# Designing an antibody Fv against a PaaI family thioesterase

The target is a PaaI family thioesterase from Actinomycetes: MTTTNPHRTARTLHTLVPAAHTLGIDVLSWTPAETRLRLAWARELCTAEGVLHGGVLMTLADTAGAACAYVGLPDGATTTTIESKTNFFRSVGHGDVVAFARPLHRGRNIIVVGTDLTDSADRPVAHVVQSQTVSTG

The starting Fv, with heavy (H:) and light (L:) chains each numbered sequentially: VH: EVQLLESGGGLVQPGGSLRLSCAASGFTFSSYRMHWVRQAPGKGLEWVSSISKDGSYTYYNYKVKGRFTISRDNSKNTLYLQMNSLRAEDTAVYYCARTHTRFGLIWGQGTMVTVSS VL: DIQMTQSPSSVSASVGDRVTITCRASQGIFDLLAWYQQKPGKAPKLLIYAASTLQSGVPSRFSGSGSGTDFTLTISSLQPEDFATYYCQQSLDIPLTFGQGTRLEIK

The two are predicted to dock like this:
């Protein structure tokens, strides 16, 4: 189920994750079932070869996975990432990257999120799996 | 409960045109790259065309480039394939397909196109 | 373009047999490989994605392995409903490309 909620905006994301503001990460959709974030190629985010730094891609994916896990939690609940693994398939030398995060498992104590990164031509860039613990206060 | 339902197939003479449609339901259509894949009778699977989720990039098999046009209408959850200048070798079942997790495909039921005098 | 080569082109086997089908990519595709089953007159059905992950509802007698260029689909004990044509497909790059297919027939 997808809902429109003013609290699921780029402003909210940037408040919760100031690094997302620094990198210019934008919100395309933000629901517990599907979360999509976008990052534009910029020279300042690249290696010397002019492709987006792997760590920048990892930050985009981590933000998308964490954002996906976060929504739908009860008030006062938080998550902490305990594991994240990235497989890189393709570099990005221009255009936008989209992170598409979806839960693989959403339990009481553990949420596992899979995130696919694609370039502006929708080609695979990376795949990330991350595990989050859930704490209630 | 992803559903892809192709329509618009039929019998057409060489040089003719057909427009295929694929009605999508059970998922957020605008979030997914879409494809057409065809299968000639008794033959294997052959990729025909792909279109990015917002429609800004299109890709074509060299055998159909210039004759076929893929498009989508995200407001109607519909994928299209305009096929012009049809040839006998275009005879096939045409499948609509959506990218699945880790880029496998989820397939529609197919629609038969027969190009024959 | 990434070429996908399946082997063998056909297999004749009996119920209960172990069957192995191979697929080779002309360049590395990581684990971005899917396997499909197709019965006559039907659409292809996704069996395995990411080289080794079973699609929901697929029996555990199906398994996939491999990464890079060499991939294998294994059916550990054939059942009557497994007689079909099997295709591999790479999804790293466009054009999407399929193996030629392997037809599995009852002996």
């Amino acid at each position: 189920m997808t809902t429109t909620n003013p609290h699921r905006t780029a402003r909210t994301l940037h408040t919760l994750v100031p690094a997302a503001h620094t990198l210019g990460i934008d919100v395309l959709s933000w629901t517990p079932a599907e979360t999509r974030l976008r990052l534009a190629w910029a020279r300042e985010l690249c290696t010397a070869e002019g492709v987006l730094h792997g760590g920048v891609l990892m930050t985009l994916a981590d933000t998308a996975g964490a954002a996906c896990a976060y929504v739908g939690l009860p008030d006062g609940a938080t998550t902490t990432t305990i594991e994240s693994k990235t497989n890189f398939f393709r570099s990005v030398g221009h255009g936008d990257v989209v992170a598409f995060a979806r839960p693989l498992h959403r339990g009481r104590n553990i949420i596992v999120v899979g995130t696919d990164l694609t370039d502006s031509a929708d080609r695979p860039v990376a795949h990330v799996v991350q595990s989050q613990t859930v704490s209630t206060g | 409960e992803v559903q892809l339902l192709e329509s618009g197939g039929g019998l057409v003479q060489p040089g003719g045109s057909l427009r295929l449609s694929c009605a999508a339901s059970g998922f957020t259509f605008s979030s997914y790259r879409m494809h057409w894949v065809r299968q000639a009778p008794g033959k294997g699977l052959e990729w025909v065309s792909s279109i990015s989720k917002d429609g800004s990039y299109t890709y074509y098999n060299y055998k159909v480039k210039g004759r076929f046009t893929i498009s989508r209408d995200n407001s109607k959850n519909t994928l299209y394939l305009q096929m012009n200048s049809l040839r006998a070798e275009d005879t096939a079942v045409y499948y609509c397909a959506r990218t699945h997790t880790r880029f496998g495909l989820i397939w529609g039921q197919g629609t038969m196109v027969t190009v024959s005098s | 373009d990434i070429q996908m080569t399946q082997s063998p082109s056909s297999v004749s086997a009996s119920v209960g047999d172990r069957v192995t089908i191979t697929c080779r990519a002309s360049q590395g595709i990581f684990d971005l490989l899917a396997w499909y089953q197709q019965k006559p007159g039907k659409a292809p059905k996704l069996l395995i994605y990411a080289a080794s992950t079973l699609q929901s509802g697929v029996p555990s007698r199906f398994s996939g392995s491999g990464s890079g260029t060499d991939f294998t689909l294994t059916i550990s004990s054939l059942q009557p409903e497994d007689f079909a044509t099997y295709y591999c497909q790479q999804s790293l790059d466009i054009p999407l490309t399929f193996g030629q297919g392997t037809r599995l027939e009852i002996k």

All structures and binding changes here are computed predictions, not measurements.

## Around the target's Arg90 and Asp122 loops

Does L:D93A bring about stronger predicted binding than that of the starting design?

Result: No, predicted binding weakens greatly, and the start remains the running best. L:Asp93, in CDR-L3, forms a salt bridge with the target's Arg90. Alanine has no charge to offer, which may be why the variant cannot be placed reliably on the target.

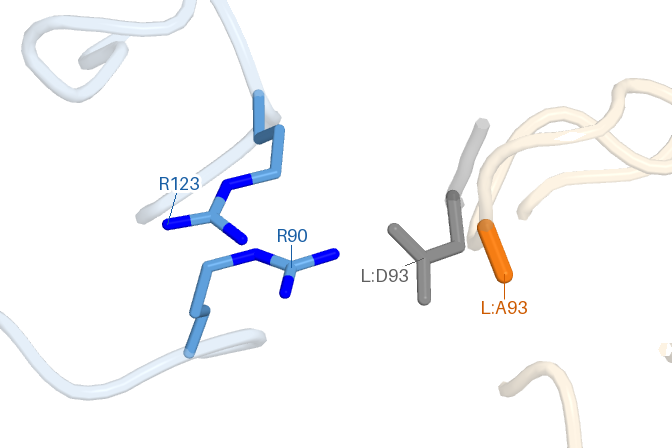
L:D93A is laid onto the earlier pose near target Arg90 and Arg123, with the old side chain gray, the new one orange and target residues blue. The close-ups each come from a single predicted structure, whose polar contacts are dashed; the discussion ignores those that don't recur across predictions.

What's the effect of H:K53W with L:D31F on modelled binding?

Result: Strongly negative, so neither is kept. H:Lys53 in CDR-H2 makes a salt bridge and a backbone hydrogen bond to the target's Asp122, while L:Asp31 in CDR-L1 only grazes target Phe89. With both charges replaced by bulky aromatics, no dependable binding arrangement emerges. Either mutation could be responsible.

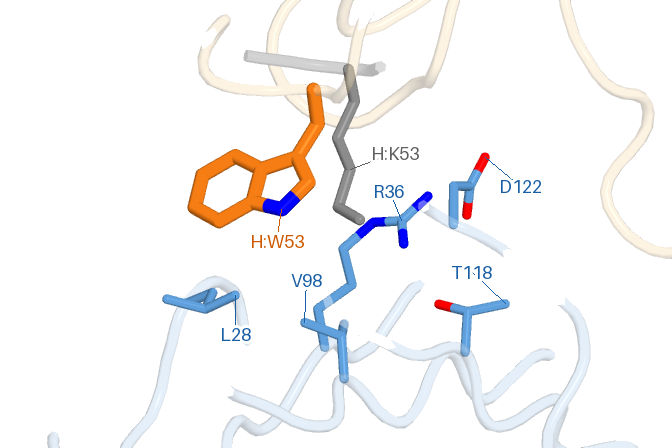
H:K53W is shown with target Leu28, Arg36, Val98, Thr118 and Asp122.

Is the L:D93S variant expected to bind less or more avidly than the running best?

Result: Far less avidly, by prediction, and it is dropped. Serine can form hydrogen bonds but cannot reproduce the salt bridge to target Arg90, and the variant's placement is uncertain. Polarity alone seems insufficient here.

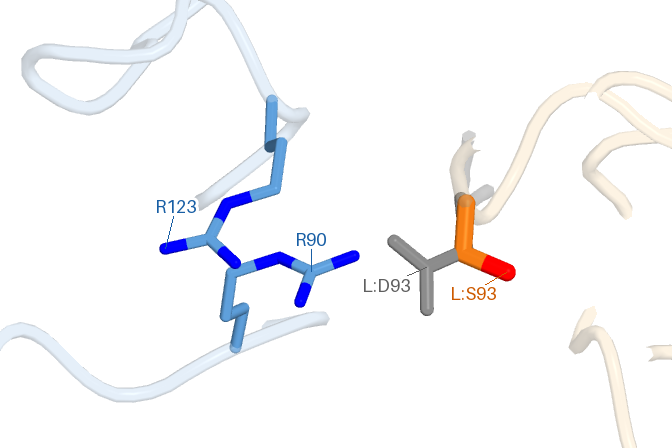
L:D93S is laid onto the earlier pose beside target Arg90 and Arg123.

How would H:F103L change the binder's engagement with the target?

Result: It sharply weakens predicted engagement, so phenylalanine stays. H:Phe103 in CDR-H3 rests against the target's Thr118 and Pro124, whereas the leucine variant yields no convincing complex. Leucine is also hydrophobic, which suggests that the size or flat face of the ring matters.

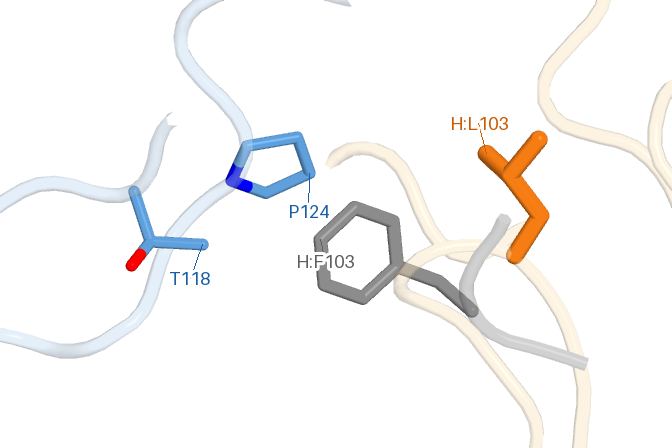
H:F103L is laid onto the earlier pose with target Thr118 and Pro124.

Could H:K53Y give the binder a tighter hold on the target?

Result: Yes, a tighter hold is predicted, and this variant becomes the running best. Position 53 gives up target Asp122: the tyrosine lies against Leu28 and Val98 on the target's strands and hydrogen-bonds to its Arg38. A ring tipped with a hydroxyl plausibly suits this mixed surface. Meanwhile H:Arg33 takes up a salt bridge with Asp122, and H:Ser31 gains a backbone hydrogen bond to target Arg36, although H:Arg102 loses its hydrogen bond to target His127.

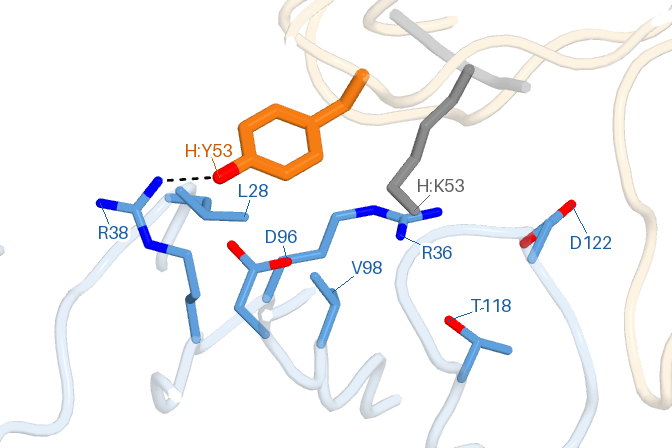
H:K53Y is shown with target Leu28, Arg38, Val98 and Asp122.

## CDR-H3 and CDR-L3

Does H:R102S bring about stronger computed binding than that of the running best?

Result: No, computed binding weakens, and arginine is retained. H:Arg102 leans on the target's His127 and makes a backbone hydrogen bond to its Asp116. Serine keeps only a faint touch on Asp116 and is probably too short to reach His127. New packing between H:Phe103 and target Phe89 does not compensate.

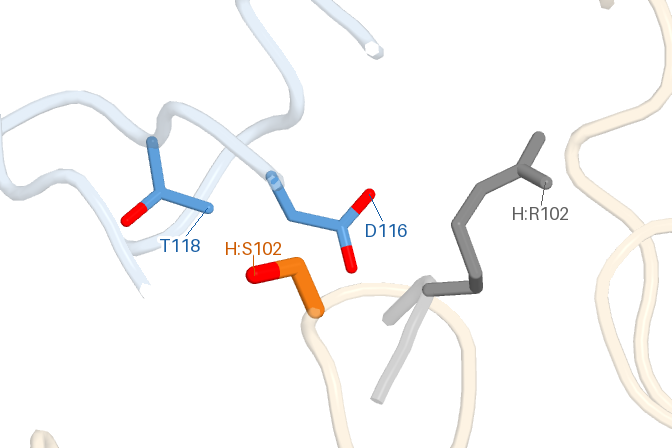
H:R102S is shown near target Asp116 and Thr118, with the old binder laid onto the new pose.

What's the effect of L:D93S on predicted binding now that H:Tyr53 is present?

Result: Strongly negative again, so aspartate stays. In the running best, L:Asp93 forms salt bridges with both Arg90 and Arg123 of the target. Serine leaves the Fv without a trustworthy docking position, so the heavy-chain gain apparently cannot replace this charge pairing.

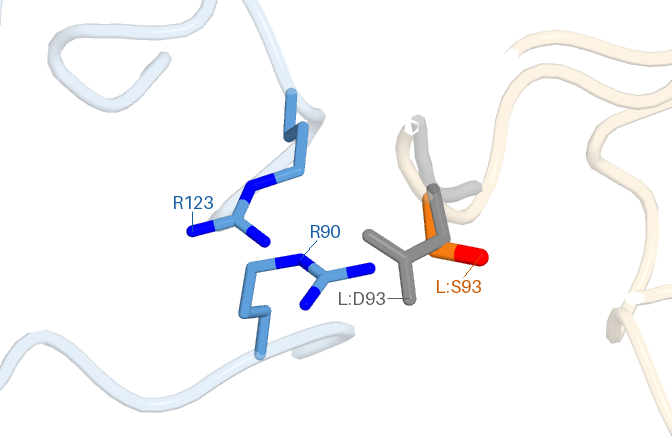
L:D93S is overlaid on the earlier pose with target Arg90 and Arg123.

## CDR-H1, CDR-L1 and CDR-H2

Is the H:Y32Q variant predicted to bind less or more avidly than the running best?

Result: About equally avidly in the prediction, and the mutation is not adopted. H:Tyr32 in CDR-H1 hydrogen-bonds to the target's Glu34 and contacts its Phe100; glutamine instead lies against target Arg36. H:Tyr53 gains a hydrogen bond to target Asp96, but H:Ser31 loses its backbone bond to Arg36, and H:Arg98 comes close to that like charge. The gains and losses may cancel.

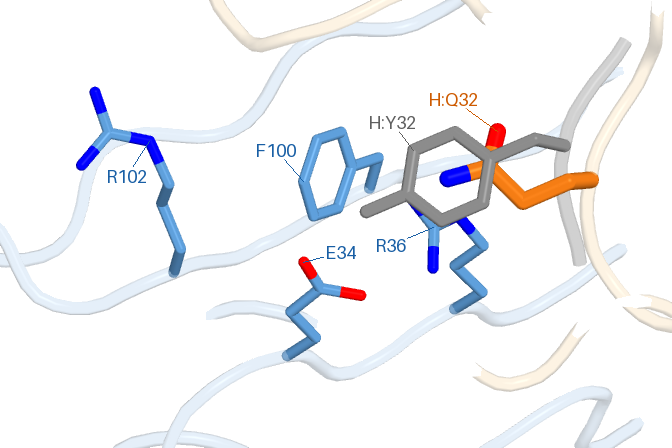
H:Y32Q is shown with target Glu34, Arg36, Phe100 and Arg102.

How would H:S31N with H:Y32F change engagement with the target?

Result: The pair weakens modelled engagement and is discarded. H:Asn31 touches target Leu28 in place of serine's packing and backbone bond with target Arg36. H:Phe32, lacking the hydroxyl that bonds to target Glu34, moves from target Phe100 to Arg36. H:Thr101 also loses its hydrogen bond to target Arg102. These losses may outweigh the new contacts elsewhere, but neither mutation can be blamed alone.

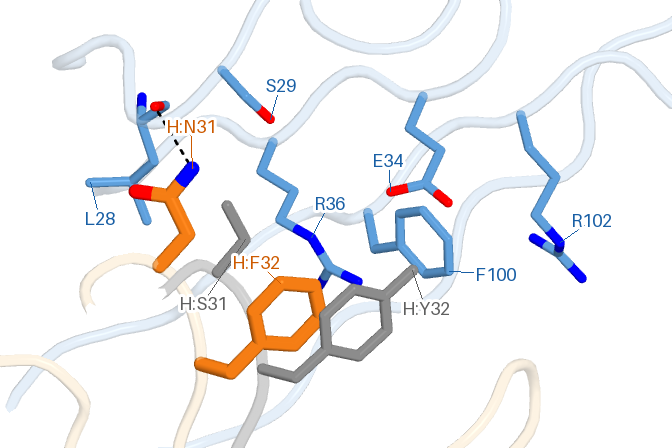
H:S31N and H:Y32F are shown with target Leu28, Glu34, Arg36, Phe100 and Arg102.

Could H:R33Y with L:I94M give the binder a tighter hold?

Result: No, the predicted hold stays similar, and the running best stands. H:Arg33 in CDR-H1 hydrogen-bonds to the target's Thr118 and Asp119 backbone, besides its salt bridge with Asp122. Tyrosine instead bonds to the target's Ser120 backbone and sits against its Ala121 and Asp122. In CDR-L3, methionine, like isoleucine, only brushes target Ala121 and Arg123. The arginine's polar network appears replaceable.

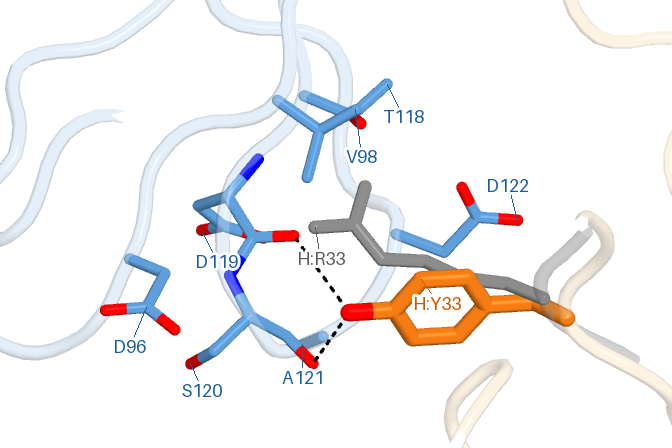
H:R33Y is shown with target Thr118, Asp119, Ser120, Ala121 and Asp122.

Does L:L32V bring about stronger predicted binding than that of the running best?

Result: No, predicted binding weakens, so leucine remains. L:Leu32 in CDR-L1 spans the target's Phe89 and Pro124, while the shorter valine reaches only Pro124. Poorer coverage of this hydrophobic patch is a likely cause, though heavy-chain contacts also shift, with H:Tyr32 leaving target Phe100 and H:Phe103 leaving target Asp116.

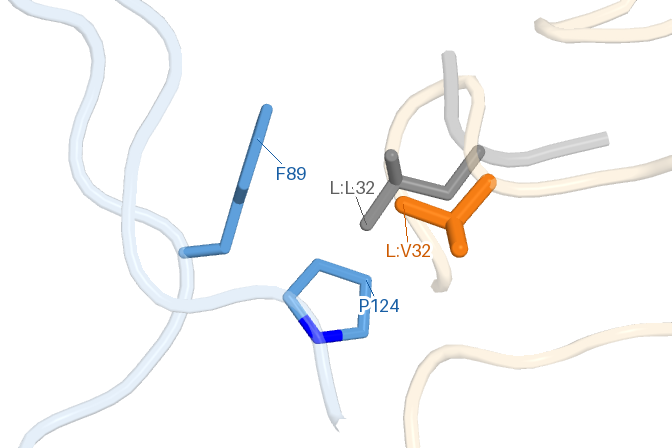
L:L32V is shown with target Phe89 and Pro124.

What's the effect of H:R33L with H:Y53K on computed binding?

Result: Negative. Neither mutation is carried forward. H:Leu33 touches target Asp122 without arginine's polar bonds. The restored H:Lys53 pairs with Asp122 again and hydrogen-bonds to target Thr118, abandoning the target's Leu28, Val98 and Arg38. Undoing the earlier tyrosine gain probably contributes, but leucine's share is not isolated.

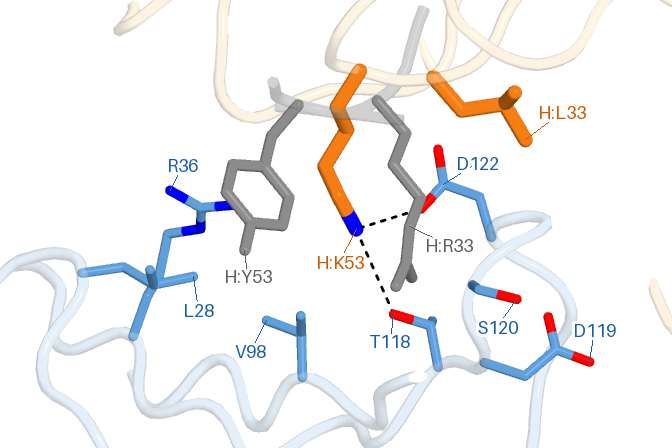
H:Y53K and H:R33L are shown with target Leu28, Val98, Thr118 and Asp122.

Is the H:R33G variant expected to bind less or more avidly than the running best?

Result: More avidly, by prediction, making it the new running best. Glycine gives up arginine's bonds to target Thr118, Asp119 and Asp122, and scarcely meets Asp122 at all. H:Tyr57 gains contact with target Gly95, while H:Asp54 approaches the like charge of target Asp96. These contacts do not explain the improvement. Perhaps removing a bulky side chain lets neighbouring residues settle better.

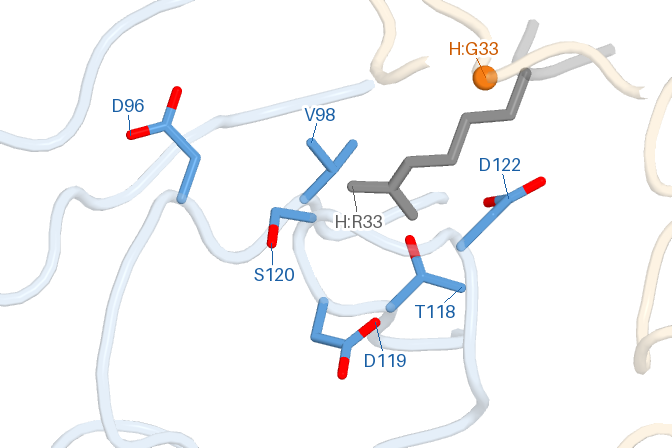
H:R33G is shown with target Asp96, Thr118, Asp119 and Asp122.

## Around the target's Arg102, Phe89 and Ser120

How would H:T101I with L:F30D change engagement with the target?

Result: The pair strengthens predicted engagement, and both join the running best. In CDR-H3, H:Ile101 packs against the target's Arg102 in place of threonine's hydrogen bond; an arginine's hydrocarbon stem can suit a nonpolar partner. In CDR-L1, L:Asp30 contacts target Phe89, as phenylalanine does. H:Thr28 gains contact with target Ser29, while L:Asp93 loses packing against target Arg90 but keeps the salt bridge. The credit cannot be divided between the mutations.

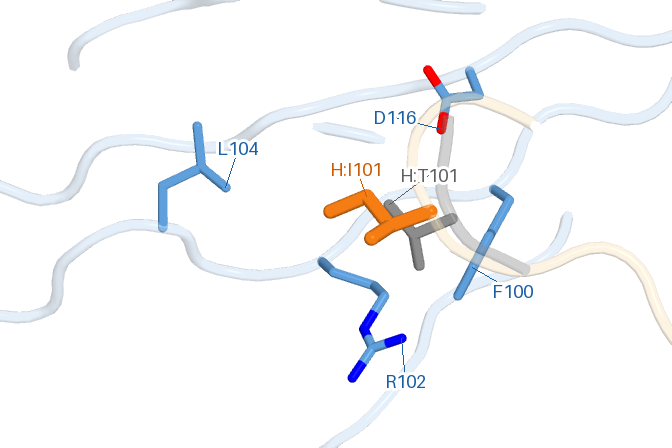
H:T101I is shown with target Phe100, Arg102, Leu104 and Asp116.

Could H:Y59V with L:L92W give the binder a tighter hold?

Result: No, a much looser hold is predicted, and both are rejected. H:Tyr59 in CDR-H2 lies against the target's Ser120 and Ala121 and hydrogen-bonds to Ser120; valine makes no lasting contact. In CDR-L3, L:Trp92 keeps leucine's backbone bond to target Arg90 and reaches target Phe89, which L:Asp30 no longer touches. Loss of the tyrosine, crowding by the tryptophan, or both may be responsible.

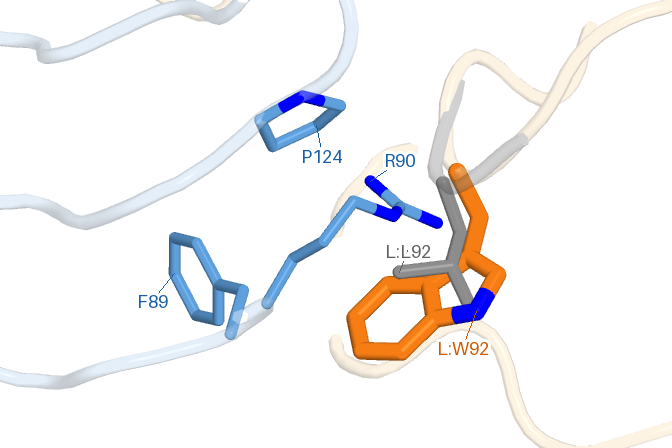
L:L92W is shown with target Phe89, Arg90 and Pro124.

## The whole interface

The best design carries H:R33G, H:K53Y, H:T101I and L:F30D. Its interface is modelled with confidence, and its predicted binding is far better than that of the start.

Its sequence: VH: EVQLLESGGGLVQPGGSLRLSCAASGFTFSSYGMHWVRQAPGKGLEWVSSISYDGSYTYYNYKVKGRFTISRDNSKNTLYLQMNSLRAEDTAVYYCARTHIRFGLIWGQGTMVTVSS VL: DIQMTQSPSSVSASVGDRVTITCRASQGIDDLLAWYQQKPGKAPKLLIYAASTLQSGVPSRFSGSGSGTDFTLTISSLQPEDFATYYCQQSLDIPLTFGQGTRLEIK

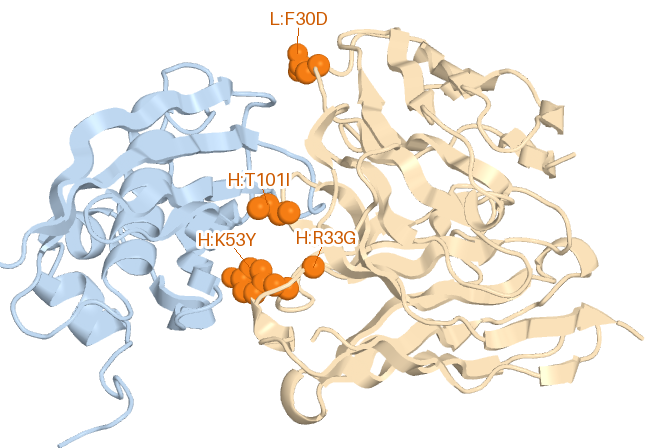
The final complex is shown with the target pale blue, the binder pale orange and side chains that differ from the start as orange spheres.

What does this target want from a binder?

On the light chain, the predictions favor a negative charge at L:Asp93, facing the target's Arg90 and Arg123, and a hydrophobic side chain as long as L:Leu32 to span its Phe89 and Pro124. On the heavy chain, they favor the ring of H:Phe103 against target Thr118 and Pro124, H:Tyr53 against target Leu28 and Val98, and the long H:Arg102 beside target Asp116 and His127. H:Gly33 fares better than arginine despite touching less of the target, whose Asp122 hydrogen-bonds to H:His35 and H:Thr99 in the final design. H:Ile101 and L:Asp30 are supported only as a pair, and H:Tyr32 tolerates glutamine.

The predictions argue against small neutral replacements for L:Asp93 and against shrinking L:Leu32, H:Arg102 or H:Phe103. They also disfavor H:K53W with L:D31F, H:S31N with H:Y32F, H:R33L with H:Y53K, and H:Y59V with L:L92W, although those verdicts apply only to the combinations.